# Redesigning a minibinder against a sigma-70 region 4 protein

The target is an RNA polymerase sigma-70 region 4 domain-containing protein from Ligilactobacillus agilis, possibly just one domain of it.

Target sequence: MSKFEENKRFLLGYRKIMDKIERLEEKLKVLTDRYELKAQAYSDEPKGGRPATLEDMVIQKEKLESRIAAYYSKSRAIRDKFEKAAEKMDNQTEARILDYYFFEGMTLEQIADELGYTVRHVSRLYHHGLSVIDL

Starting minibinder, 91 residues: MEEDEERFESRRRSKREDRELFQELIALRIKVRELEREVKAGKPPDKEEVLDLYDKMLRFYRKMRRSSGDEDLRYMAHQIFRKIVRLMSRR

Predicted starting complex, target first:
């Protein structure tokens, strides 16, 4: 596999992790909303300890939060490796284009508008940058 | 012995504070994502809501500076803050 393809696959791993985090955060929101409804209804009732379903929901929330934290740590590891490699690149414009594309989720057209370049010029810098970055 | 107990209590307090900060960041990130979805659907972002999120992030940064400096918390906060700034610059 070429250096271009290896580097692209590695950096796309960041997107896959962020997509996973997003799905887990949606699950956490649903669970948190259900927990708050049940906890509020229970607190309006006489005492008697929390029911097992509320305890199970707390456990589930903590598991989701732990998974989210673990995925954030993995995403940070990719970002850190990129930052170190990008610092060493001869062409810092190429590094900036890779940052915009893989971490900000910008299209090459949006990057061209942002930097004041043509899309063709940005595409050339994108391809060369991926071919030379040392990840 | 009393110093050891204070260190244990300080570390437990710090871990609880970090967890609470992490939960707050997740809530902020979900809110930012909701605004990003509206913008993607063609709706301009509510300027007052974006400014409210910006203010909340500045207050969050002050809380984080006073607590232990967890690298993952700082990373997460920075990611959310960049998104808020991008939302502020849209028309």
């Amino acid at each position: 596999m070429s250096k271009f393809e290896e580097n692209k696959r590695f950096l796309l791993g960041y997107r896959k992790i962020m997509d996973k985090i997003e799905r887990l955060e949606e699950k956490l929101k649903v669970l948190t909303d259900r927990y708050e409804l049940k906890a509020q209804a229970y607190s309006d009732e006489p005492k008697g300890g929390r029911p097992a379903t509320l305890e199970d929901m707390v456990i589930q929330k903590e598991k989701l939060e732990s998974r989210i934290a673990a995925y954030y740590s993995k995403s940070r590891a990719i970002r850190d490796k990129f930052e170190k490699a990008a610092e060493k690149m001869d062409n810092q414009t190429e590094a900036r284009i890779l940052d915009y594309y893989f971490f900000e989720g910008m299209t090459l057209e949006q990057i061209a508008d942002e930097l004041g370049y043509t899309v063709r010029h940005v595409s050339r810098l994108y391809h060369h940058g991926l071919s030379v970055i040392d990840l | 012995m009393e110093e050891d107990e204070e260190r244990f209590e300080s570390r437990r307090r710090s871990k609880r504070e970090d967890r609470e900060l992490f939960q707050e960041l997740i809530a902020l990130r979900i809110k930012v994502r909701e605004l990003e979805r509206e913008v993607k659907a063609g709706k301009p972002p509510d300027k007052e809501e974006v400014l409210d999120l910006y203010d909340k992030m500045l207050r969050f940064y002050r809380k984080m500076r006073r607590s232990s400096g967890d690298e993952d918390l700082r990373y997460m906060a920075h990611q959310i803050f960049r998104k808020i700034v991008r939302l502020m610059s849209r028309r």

The site is helical and rich in charged residues. The binder's helix 1 lies along the target's acidic E22, E25, E26 and E65 and its nonpolar L28, I68 and A69. The binder's helix 3 meets the target's Y72, S73, S75, R76, R79 and E104.

All structures and outcomes here are computed, so experiments might tell a different story. Each design makes one replacement in the reference, meaning the best binder so far.

## R37K

Is it true that R37K would outperform the starting reference in binding the target?

Result: False, the two are predicted to tie.

R37, on the binder's helix 1, forms a salt bridge with the target's E26. Lysine keeps both the charge and the bridge, so either basic side chain seems to serve. Elsewhere, the binder's Y75 loses a hydrogen bond to the target's S75 without evident cost. R37 stays.

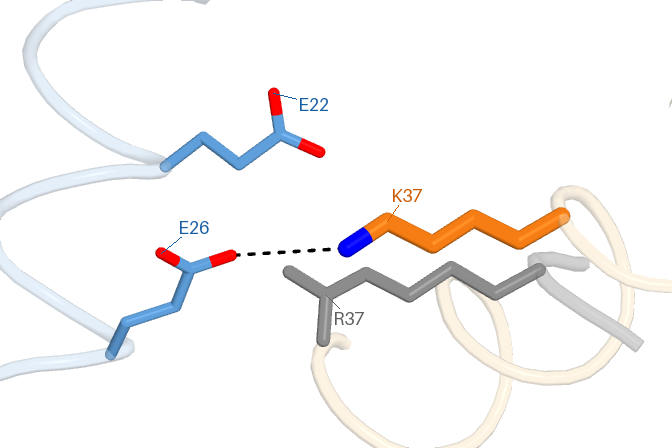
R37K near the target's E22 and E26, with the old side chain in gray, the new one in orange and target residues in blue. Each close-up shows one of several predicted models, with close polar atoms joined by dashes; the discussion ignores those that don't recur across predictions.

## D72L

How does D72L rate as a change to binding?

Result: Highly beneficial, the prediction says.

On the binder's helix 3, D72 rests against the target's S73 and forms a salt bridge with its R76. Leucine gives up the bridge but packs against the target's A69, Y72 and S73. A methyl group and an aromatic ring make good neighbors for leucine, and covering them is probably worth more than the ion pair.

Elsewhere, the binder's R37 gains a bridge to the target's E22, its R29 stops packing on the target's Y72, and its R86 loses a bridge to the target's E104. D72L becomes the reference.

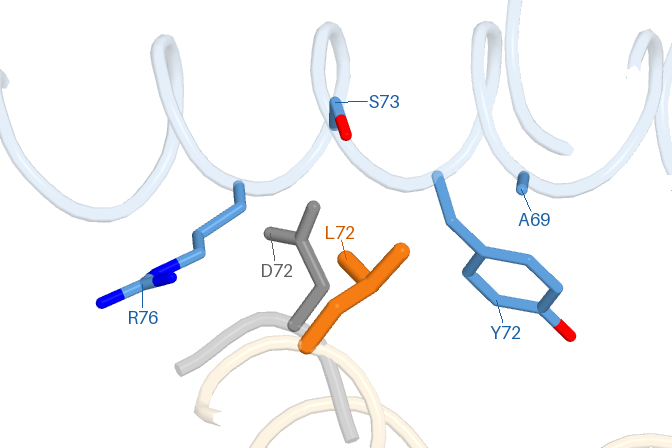
D72L among the target's A69, Y72, S73 and R76.

## R29H

Is binding increased, decreased or unchanged by R29H?

Result: Increased, according to the prediction.

In the reference, R29 on the binder's helix 1 only packs against the target's E25. Histidine keeps that contact and hydrogen-bonds to the target's E25 and Y72. Its compact ring, whose nitrogens can donate or accept hydrogen bonds, may fit between these partners better than a long, flexible arginine.

Among other shifts, the binder's R86 regains its bridge to the target's E104, while its R33 loses one to the target's E22. R29H joins D72L in the reference.

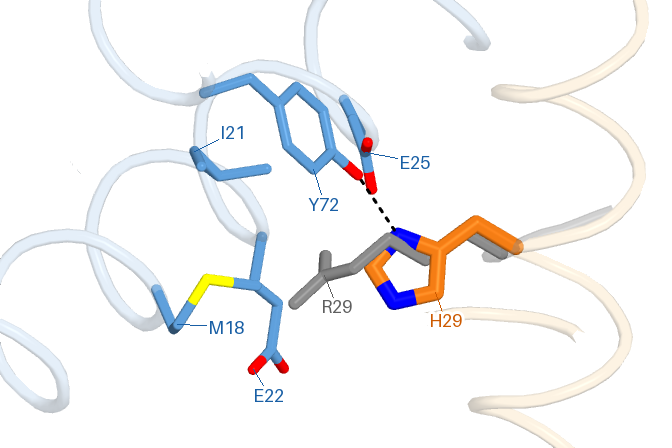
R29H with the target's M18, I21, E22, E25 and Y72.

## E71D

Would E71D bind the target better than the reference does?

Result: No, a tie is expected.

E71, on the binder's helix 3, now only grazes the target's R76, and the shorter aspartate does the same. With so little contact, the length of the acid seems unimportant. A new hydrogen bond from the binder's R86 to the backbone of the target's E104 brings no clear gain. E71 is kept.

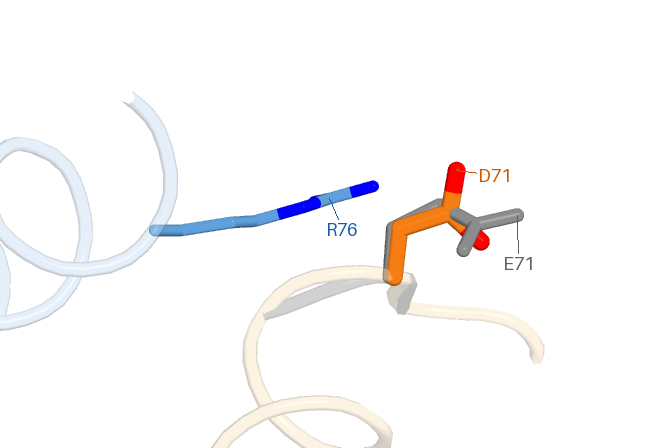
E71D beside the target's R76.

## H29L

How should we rate H29L for binding?

Result: Very harmful, by the prediction.

Leucine packs against the target's E25 and Y72, but it cannot make the hydrogen bonds that the binder's H29 offers them. Leaving a carboxylate and a hydroxyl against a nonpolar side chain is a likely cost. Changes also spread along helix 1: the binder's R19 loses its bridges to the target's E62 and E65, although its E34 gains one to the target's K29. The reference keeps H29.

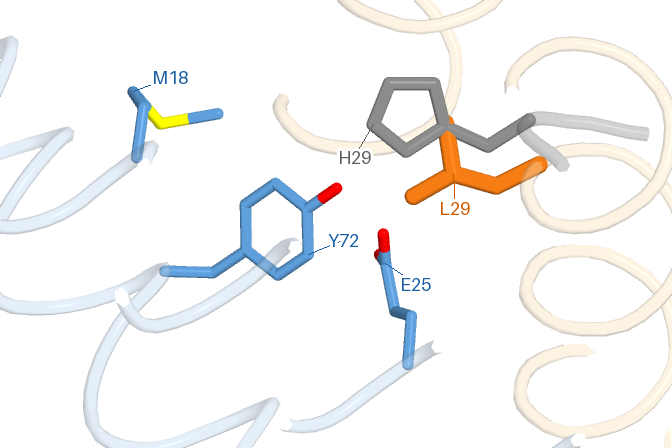
H29L with the target's M18, E25 and Y72.

## D4Y

Does D4Y raise binding, lower it or leave it unchanged?

Result: Unchanged, as modelled.

Position 4 lies near the start of the binder's helix 1, where neither aspartate nor tyrosine makes lasting contact with the target. The added ring presumably has nothing to pack against, and D4 stays.

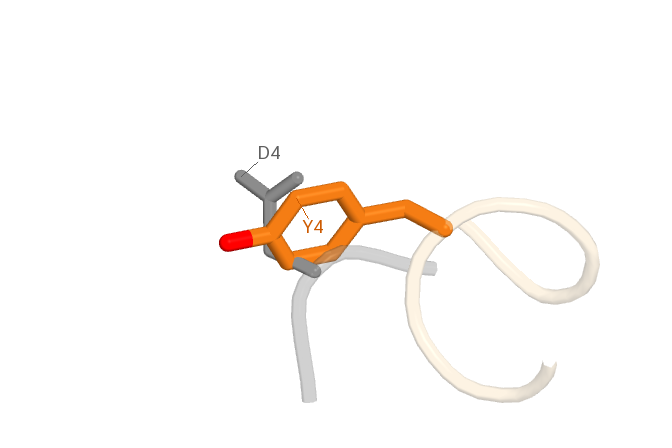
D4Y, with no target residue close enough to draw.

## E3P

True or false: would E3P outperform the reference in binding?

Result: False, they are predicted to be about level.

The binder's E3 has no steady partner on the target, and neither does proline. Proline can break a helix, but it is often tolerated in the first turn, which may be why it passes here. It is not carried forward.

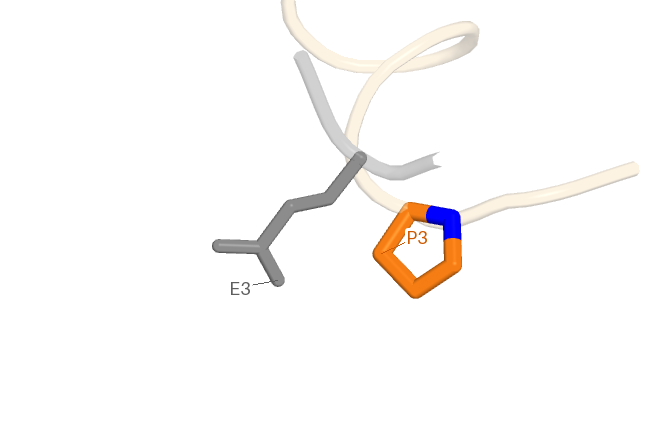
E3P, with the old binder laid onto the new pose and no target residue near enough to show.

## I30V

Is I30V beneficial, harmful or neutral for binding?

Result: Neutral, most likely, on the computed comparison.

I30, on the binder's helix 1, packs against the target's E25 and K29, charged residues whose stems offer some nonpolar surface. Valine is one carbon smaller and still reaches both, so that carbon appears dispensable. I30 remains.

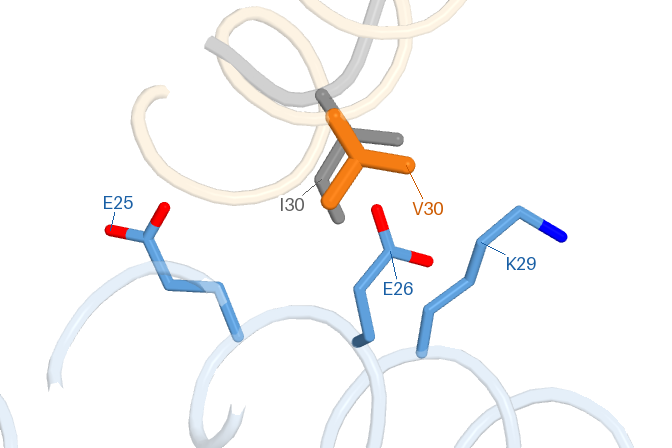
I30V against the target's E25, E26 and K29.

## E2D

Is binding with E2D increased, decreased or unchanged?

Result: Unchanged, the model suggests.

This replacement shortens an acid at the tip of the binder's helix 1. The charge is the same and neither version holds any contact with the target, so little seems to be at stake. E2 stays.

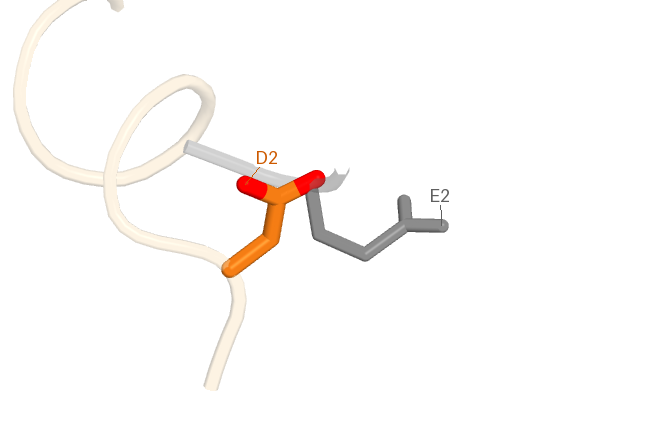
E2D, with the old binder overlaid on the new pose and no target residue within drawing range.

## R82Y

Is it true that R82Y would beat the reference at binding?

Result: False, the prediction is a tie.

R82, on the binder's helix 3, forms a salt bridge with the target's E104 but also sits near the target's positive R79. Tyrosine packs against and hydrogen-bonds to that same E104. Losing an attraction and a repulsion together may roughly balance out.

A few neighboring contacts also fall away, including a hydrogen bond from the binder's Y75 to the backbone of the target's R76. R82 is retained.

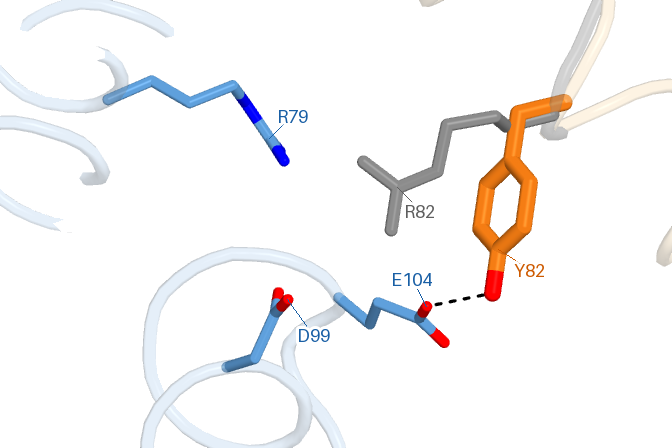
R82Y near the target's R79, D99 and E104.

## R82I

How does R82I rate as a modification to binding?

Result: Most likely neutral, as predicted.

Isoleucine offers neither a charge nor a hydrogen bond, and it only brushes the target's E104. Since even this is tolerated, arginine's net contribution at binder position 82 is probably small. The reference is unchanged.

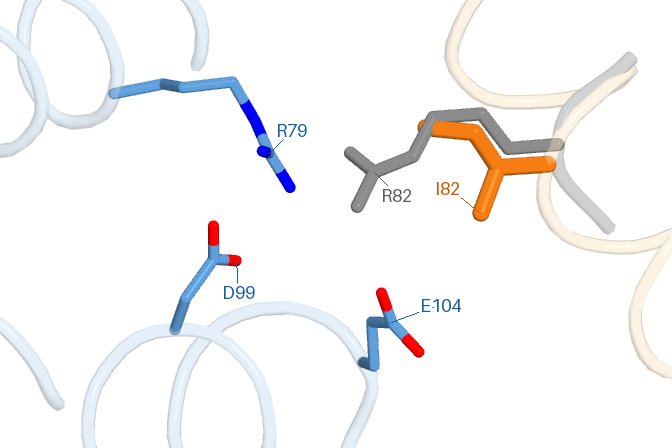
R82I with the target's R79, D99 and E104.

## M76I

Does M76I increase binding, decrease it or leave it alone?

Result: Predicted binding is unchanged.

M76, on the binder's helix 3, packs against the target's Y72. Isoleucine is branched and less flexible but keeps the contact, suggesting that the ring accepts nonpolar neighbors of either shape. M76 stays.

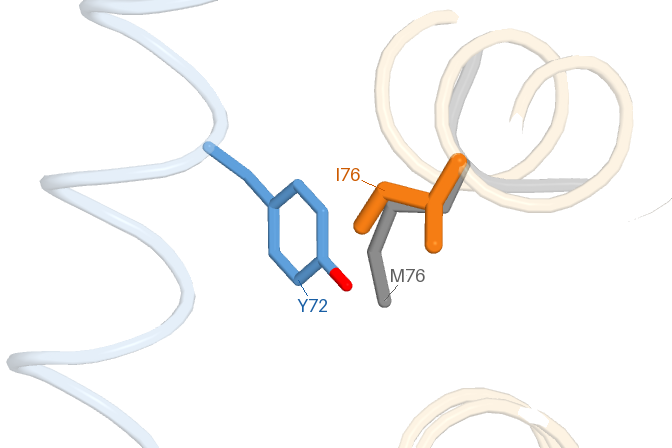
M76I against the target's Y72.

## R33I

Would R33I outperform the reference in binding the target?

Result: No, the two are expected to tie.

R33, on the binder's helix 1, packs against the target's E22 and forms salt bridges with its E25 and E26. Isoleucine keeps only the packing. The binder's R37 also loses its bridge to the target's E22, and the binder's E36 ends up near that like charge.

These changes look unfavorable, so the contacts do not explain the tie, though salt bridges exposed to water are often worth little. R33 is kept.

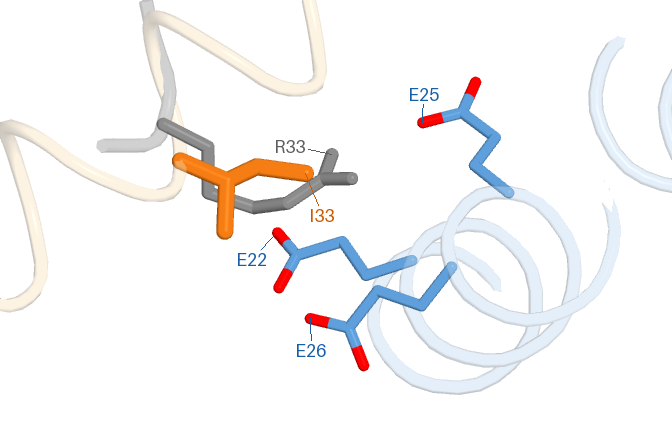
R33I facing the target's E22, E25 and E26.

## R82H

Should R82H be rated helpful, harmful or neutral for binding?

Result: Neutral, in the prediction.

Like tyrosine, histidine replaces the salt bridge to the target's E104 with a hydrogen bond and packing, and it avoids the like-charge pairing with the target's R79. Basic, aromatic and aliphatic side chains all fare alike, which points to a permissive spot on the binder. R82 stays.

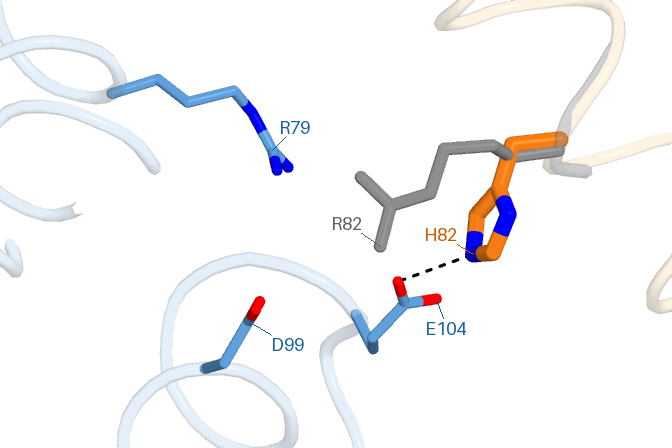
R82H beside the target's R79, D99 and E104.

## E71Q

Is the effect of E71Q on binding an increase, a decrease or no change?

Result: No change is predicted.

Glutamine keeps the size of the binder's E71 while removing its charge, and it makes the same glancing contact with the target's R76. The negative charge apparently adds little. The reference keeps E71.

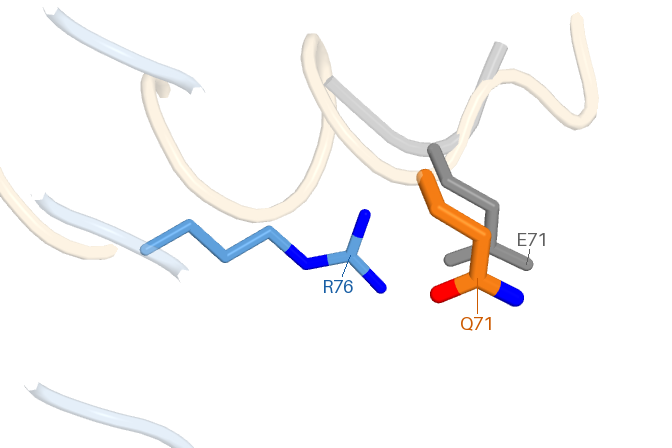
E71Q next to the target's R76.

## F22H

True or false: would F22H bind better than the reference?

Result: False, it is predicted to underperform by a wide margin.

F22, on the binder's helix 1, packs against the target's E65, I68 and A69. Histidine keeps only the contact with the glutamate. The isoleucine and alanine side chains offer no hydrogen-bond partners, so a smaller, polar ring is probably a poor cover for them. F22 stays.

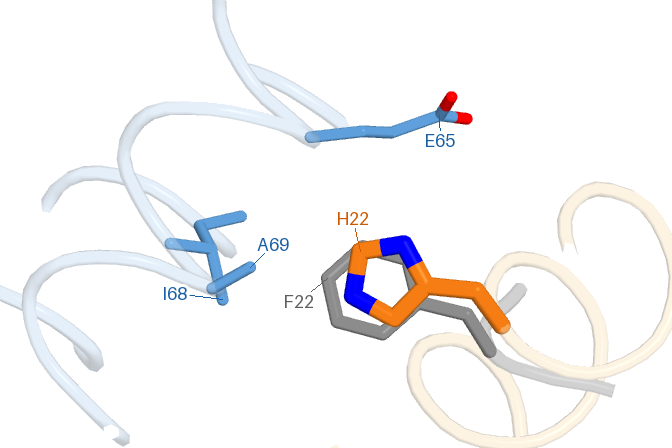
F22H with the target's E65, I68 and A69.

## E71W

How does E71W rate as a change to binding?

Result: Harmful, most likely, according to the model.

Tryptophan packs against the target's R76, which the binder's E71 hardly reaches. An aromatic ring against arginine is often favorable, so the contact does not explain the loss. Since glutamate, aspartate and glutamine are all tolerated, the bulk or hydrophobicity of tryptophan may be the problem. E71 remains.

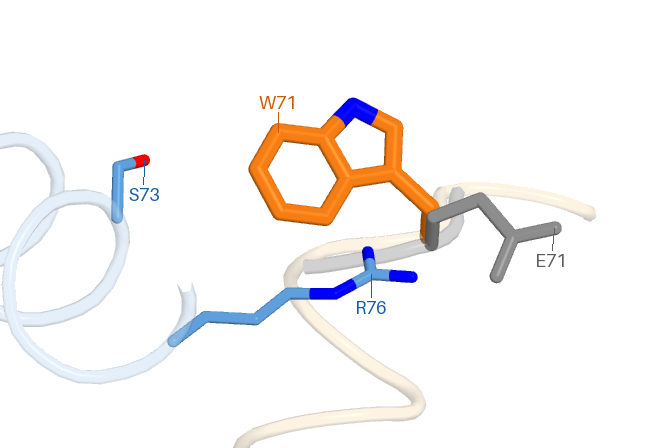
E71W near the target's S73 and R76.

## Y75K

Is binding increased, decreased or unchanged by Y75K?

Result: Sharply decreased, in the prediction.

Y75, on the binder's helix 3, packs against the target's Y72 and R76 and hydrogen-bonds to the target's S75 and the backbone of its R76. With lysine, the model cannot place the binder with confidence, so no new contacts can be described. Plausibly, losing the ring and hydroxyl removes an anchor, while the added positive charge is unwelcome near the target's R76 and R79. Y75 is kept.

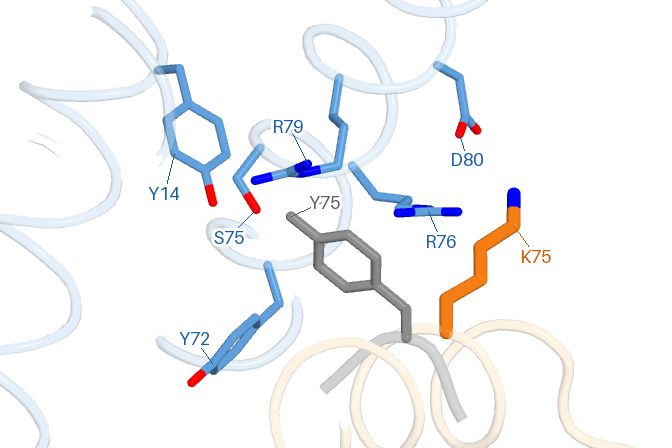
Y75K with the target's Y14, Y72, S75, R76, R79 and D80.

## The best design

The best design is D72L+R29H. It is predicted to bind far better than the starting minibinder, and its modelled interface is confident.

Final sequence: MEEDEERFESRRRSKREDRELFQELIALHIKVRELEREVKAGKPPDKEEVLDLYDKMLRFYRKMRRSSGDELLRYMAHQIFRKIVRLMSRR

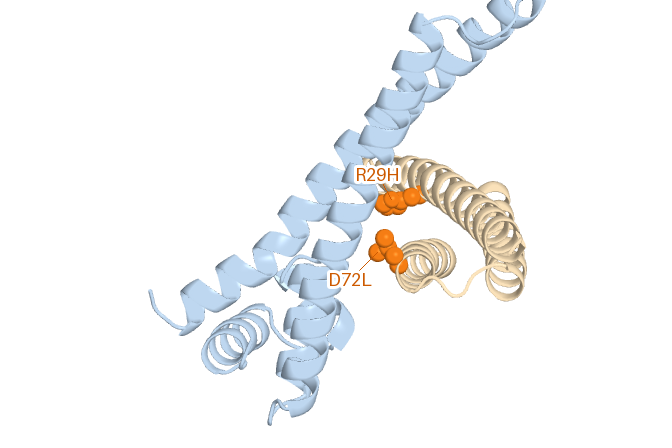
The whole final complex, with the target in pale blue, the binder in pale orange and the side chains that differ from the start as orange spheres.

## What this target wants from a binder

The predictions favor nonpolar cover over the target's I68, A69 and Y72, supplied by phenylalanine at binder position 22 and leucine at 72. They favor tyrosine at binder position 75, where it both packs and hydrogen-bonds, and histidine at 29, linking the target's E25 and Y72.

There is more freedom elsewhere on the binder. Position 30 accepts isoleucine or valine, and 76 accepts methionine or isoleucine. The arginines at 33, 37 and 82 can each be replaced with little predicted effect, and the replacements at 2 to 4, away from the interface, gain nothing.

In the binder, the predictions argue against histidine at 22, leucine at 29, tryptophan at 71, a return to aspartate at 72 and lysine at 75. Despite the many charges on this target, they favor well-matched packing and well-placed hydrogen bonds over any single salt bridge tested.